Designing a minibinder against SecB

The target is the protein-export protein SecB from Gammaproteobacteria: MAEQNKADTESATAQAAAKAATQADATQQFKIQRVYLKDVSYESPKSPSVFLGKANWQPNLSLQLNTESFKYPDDIFEVVLTVSATVKLEEEIAYLVEIKQAGLFLVKGLEPGRLGQMLGSFCPNLLFPFAREEIATLVQKGGFPQLLLDPVNFDALYAQHVEAAKQNAPAPETPQ

The starting binder has 78 residues: EEEEEAEAEVEVTSSEEEEEVEEDGERRTRRRTSTFEYHLPGLPLDPNRTWRVSFGEVTPERDEDGKVYLRARARVVQ

At the site, the binder's second strand pairs with the target strand running from L61 to S69, its third strand runs beside target Q146 to D150, and the loop between them passes target W57 and P59. Other binder residues face the target helix bearing L157, Y158 and H161. Every structure and outcome here is computed, and none is measured. Edits always name binder residues, and each variant is made from and compared with the incumbent, the best design so far.

Does R30P+V53I raise, lower or preserve binding? It is predicted to lower it. On the second strand, P30 stays at the fringe of the interface. On the third, I53 keeps valine's backbone hydrogen bonds and extends its packing from target L149 to L61 and L147. Proline may disturb the strand, or isoleucine may crowd its neighbours, but the pair cannot tell us which.

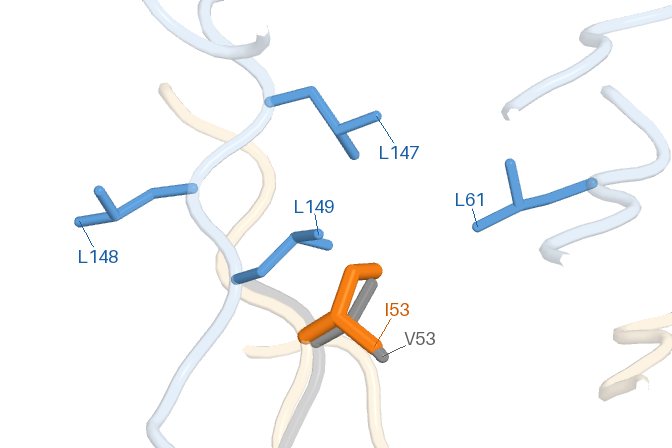
V53I beside target L61, L147, L148 and L149, with the old side chain gray, the new one orange and target residues blue. Only one of the repeated predictions is pictured each time, with dashes for its possible hydrogen bonds; a bond that most other predictions lack is treated as absent in the text.

Does Y38M improve complementarity with the target? No, predicted binding worsens. Methionine keeps this second-strand position paired with target L63 and also reaches L65. However, binder L40 loses its packing against target L61, so the flexible chain may support its surroundings less well than the ring.

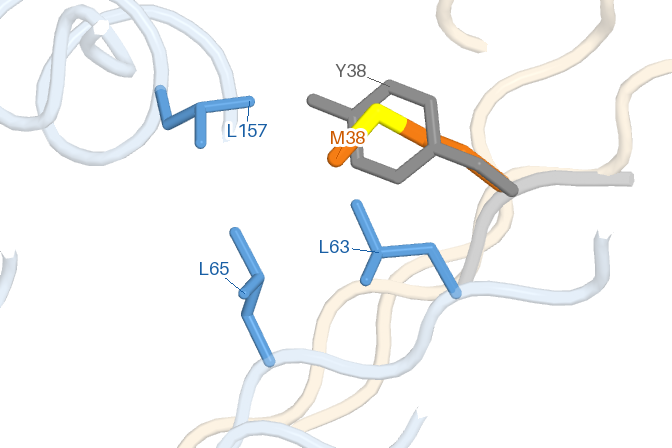
Y38M with target L63, L65 and L157.

What is S34I likely to do to binding? The model expects it to enhance binding, and this variant becomes the incumbent. Serine's hydrogen bond to target N66 goes, while the backbone pairing with T67 stays. Isoleucine now rests against Y158 and H161 on the target helix. A nonpolar side chain that favors strands plausibly covers these rings better than a small hydroxyl can.

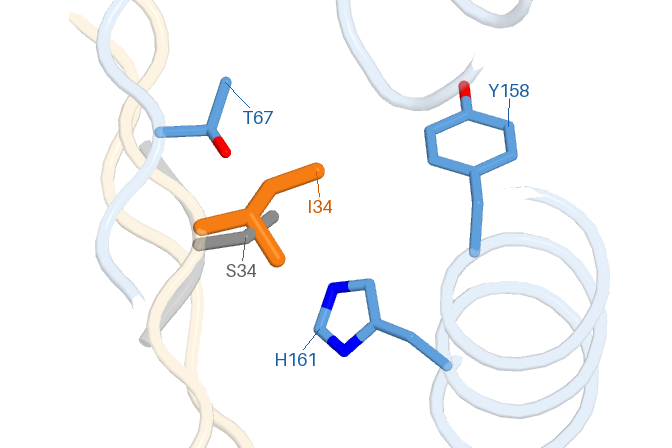
S34I with target T67, Y158 and H161.

Would L45D strengthen the binder's grip? No, the predicted grip weakens sharply. In the binder's loop, leucine lies against target P59 and makes a backbone hydrogen bond with W57. Aspartate touches both but loses that bond, and its charge is probably costly against such nonpolar rings.

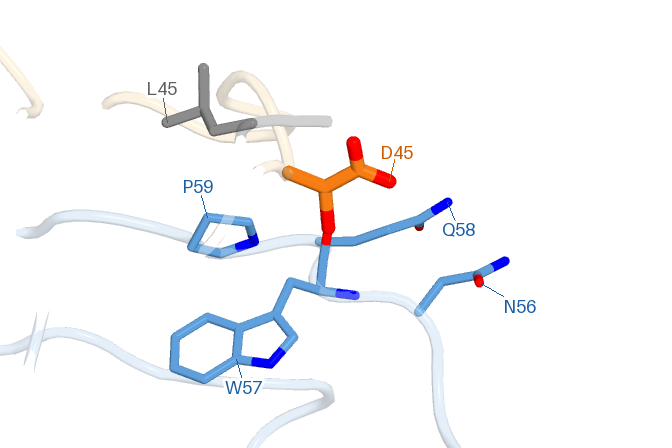
L45D with target N56, W57, Q58 and P59.

Does H39T+T50P raise, lower or preserve binding? It lowers it in the prediction. Second-strand H39 hydrogen-bonds to target S62, which the shorter threonine only grazes, and nearby binder E37 lets go of target Q64. In the loop, P50 meets target Q146 as threonine does. The lost polar contacts could explain the decline, though proline may contribute.

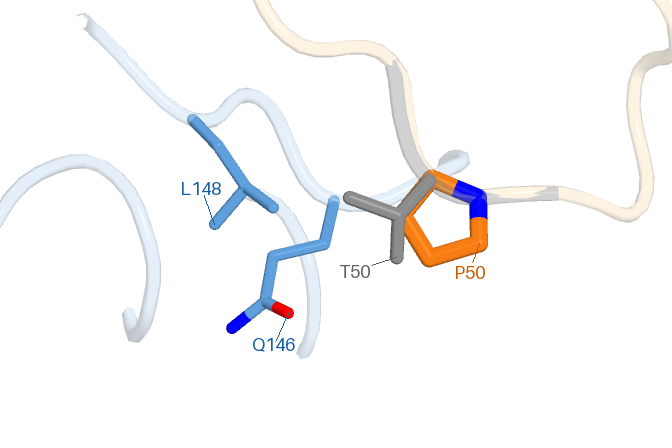
T50P with target Q146 and L148.

Does V53K make for a better fit? No, computed binding becomes much worse. The backbone bonds to target L148 and D150 survive, and side-chain packing moves from L61 and L147 to L61 and L149. Lysine brings a positive charge among leucines, where it likely gives up water without finding a partner.

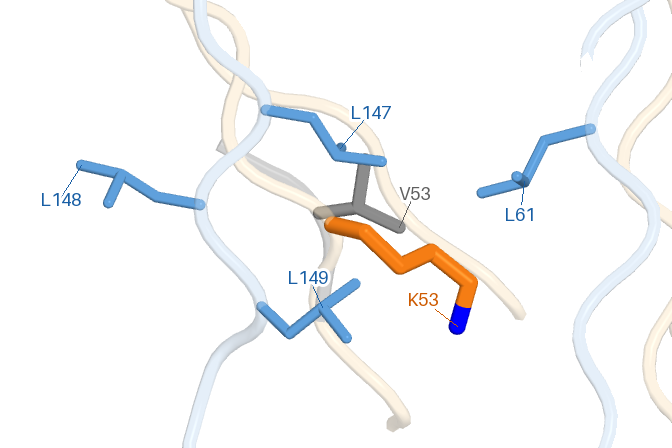
V53K with target L61, L147, L148 and L149.

What is G42N+R49K likely to do to binding? The prediction is that it diminishes it. Both edits lie in the loop. N42 forms backbone hydrogen bonds with target P59 and N60 where glycine only brushes past, and K49, like arginine, scarcely reaches target P145. The new bonds do not explain a decline, but the loop may need glycine's freedom to turn.

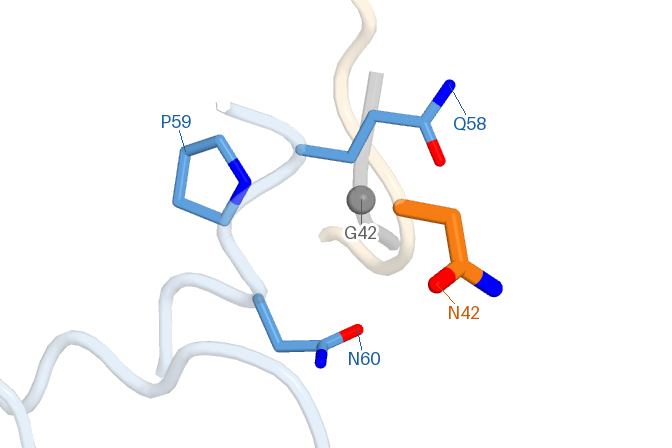
G42N with target Q58, P59 and N60.

Would S54T+R62W tighten the binder's hold? No, the modelled hold weakens. Third-strand T54 still sits against target D150, and fourth-strand W62 still hydrogen-bonds to target Q167. Binder V53 shifts from target L61 and L147 to L149, but the edited positions themselves offer no clear cause.

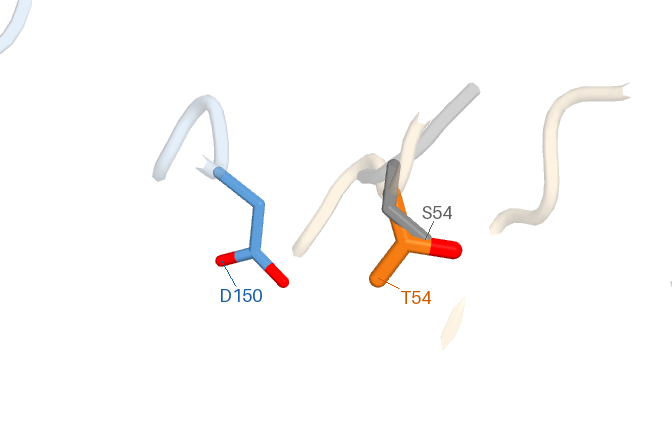
S54T with target D150.

Does R30E raise, lower or preserve binding? It is expected to lower it. In the incumbent, R30 makes a backbone hydrogen bond with target K71, and glutamate keeps it. Although the charges are now opposite, no salt bridge to K71 forms. The contacts leave this loss largely unexplained.

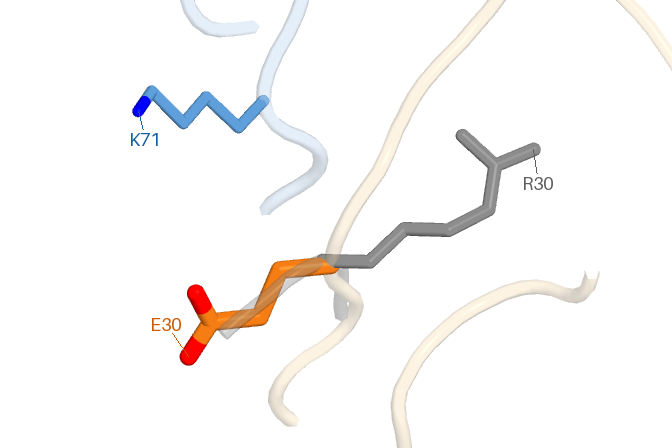
R30E with target K71.

Does I34L improve complementarity? No, predicted binding is about the same, and isoleucine stays. Leucine preserves both the pairing with target T67 and the packing on Y158 and H161. This suggests that nonpolar bulk matters here more than where the side chain branches.

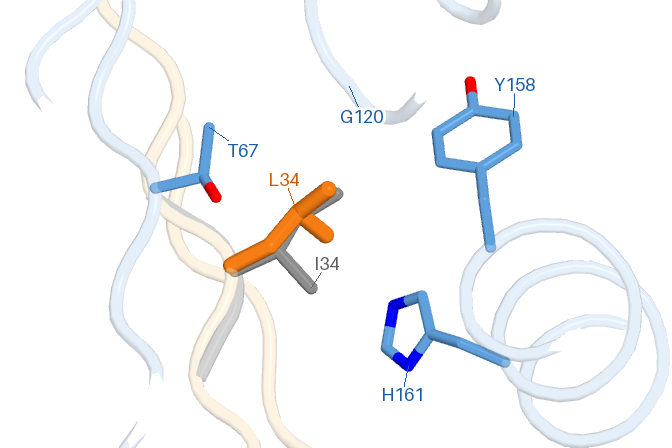
I34L with target T67, G120, Y158 and H161.

What is P41A+P60N likely to do to binding? It diminishes it in the model. Loop position 41 stays peripheral with either residue. On the binder's fourth strand, asparagine adds hydrogen bonds to target Q160 and packing on A164, whereas proline simply leans on Q160. Yet binder P44 leaves target Q58, and binder W51 loses its bond to the target P145 backbone. Removing the prolines may cost more in rigidity than the new contacts repay.

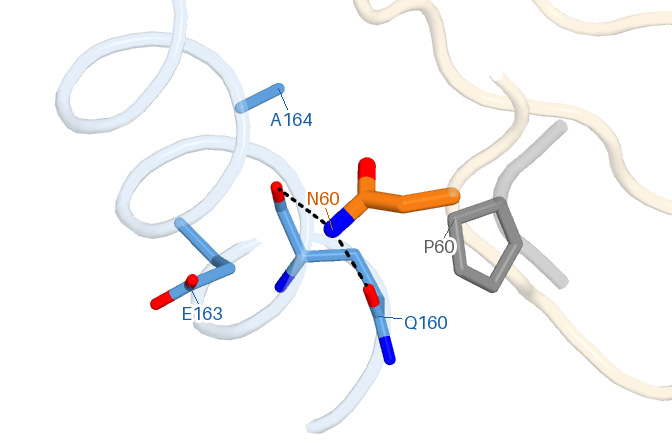
P60N with target Q160, E163 and A164.

Would T33S+R49Q strengthen the grip? No, the computed grip is weaker. Second-strand position 33 trades packing on target E68 for a hydrogen bond to N66, while loop position 49 remains marginal beside target P145. Serine may support the strand less well than branched threonine, though neither edit is isolated.

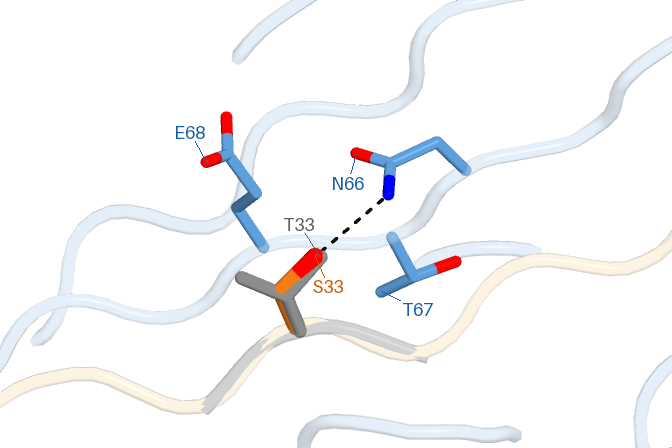
T33S with target N66, T67 and E68.

Does S15D+L43M raise, lower or preserve binding? It lowers predicted binding substantially. First-strand S15 only skims target H161, and aspartate has no lasting contact. Loop residue M43, like leucine, stays at the edge of target W57 to P59. The damage may be indirect, since binder S14 loses packing on target H161, and binder E16 and R32 lose hydrogen bonds to target H161 and Y158, respectively.

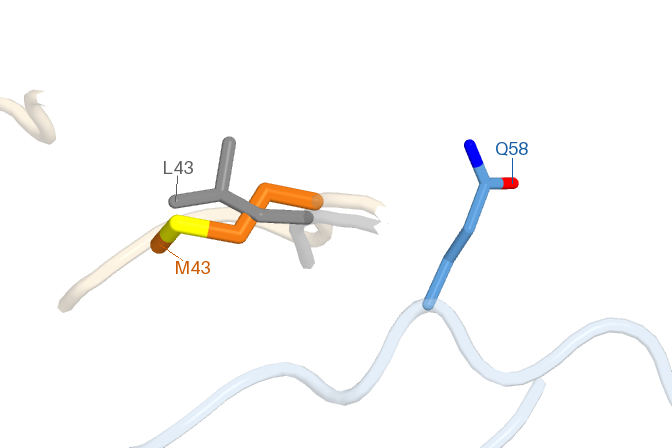
L43M with target Q58.

Does Y38M+V58P improve complementarity? Yes, predicted binding improves, and both edits join S34I in the new incumbent. M38 keeps its backbone pairing with target L63 while its side chain moves to L65. In the loop after the third strand, proline widens valine's contact with target L157 to include A156 and Q160, and binder E57 gains a hydrogen bond to target N153. Proline may brace this loop against the helix. Y38M alone fares worse in the starting design, which points toward V58P, but that comparison lacks I34 and proline is never tried alone.

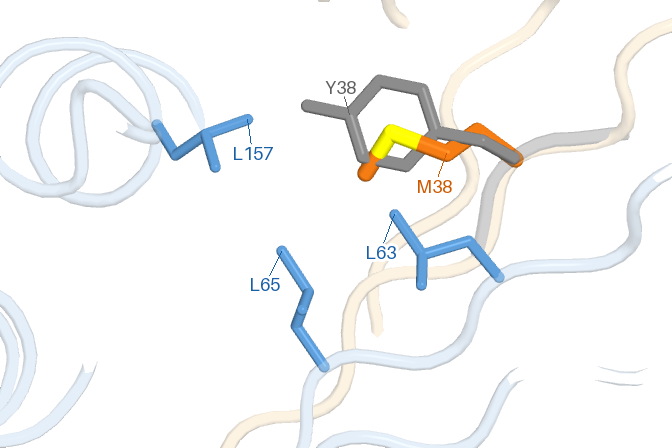
Y38M with target L63, L65 and L157.

What is I34V+L45A likely to do to binding? It is predicted to diminish it greatly. V34 still pairs with target T67 and touches H161 but no longer reaches Y158. A45 touches target W57, yet loses the backbone bond to it and the packing on P59. Both edits remove nonpolar bulk, and either or both could be responsible.

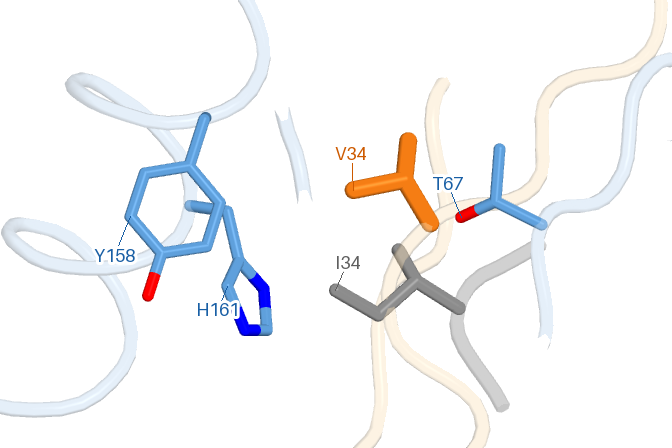
I34V with target T67, Y158 and H161.

The best design overall carries S34I+Y38M+V58P, with a confidently modelled interface and much better predicted binding than the start: EEEEEAEAEVEVTSSEEEEEVEEDGERRTRRRTITFEMHLPGLPLDPNRTWRVSFGEPTPERDEDGKVYLRARARVVQ

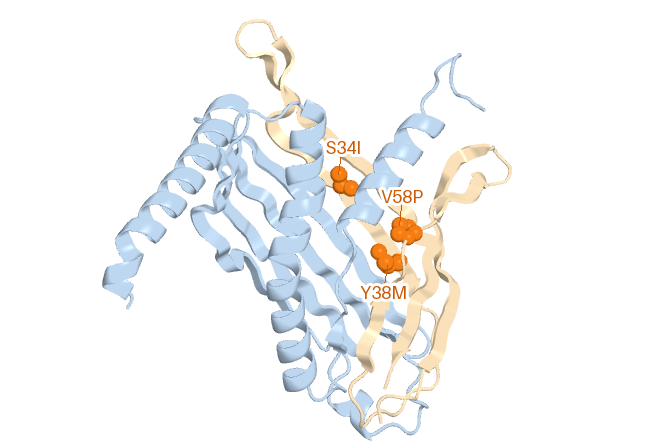
The final complex, with the target pale blue, the binder pale orange and the side chains that differ from the start as orange spheres.

For this target, the predictions favor backbone pairing along both binder strands, backed by nonpolar side chains. Binder position 34 does best with isoleucine or leucine against target Y158 and H161. Position 45 favors leucine on target P59, and position 53 favors valine among the target's leucines. Proline at 58, together with methionine at 38, suits the target surface around L65 and L157. Binder F36 and W51, never edited, also pack against nonpolar target residues, while binder E37, H39 and R52 supply polar links to target Q64, S62 and D150.

The predictions argue most clearly against burying a charge at binder position 45 or 53. They also discourage shrinking 34 and 45 together, reversing the charge at 30, and assuming that a peripheral residue is free to change. Extra hydrogen bonds alone are a poor guide, since several variants gain them and are still predicted to bind less well.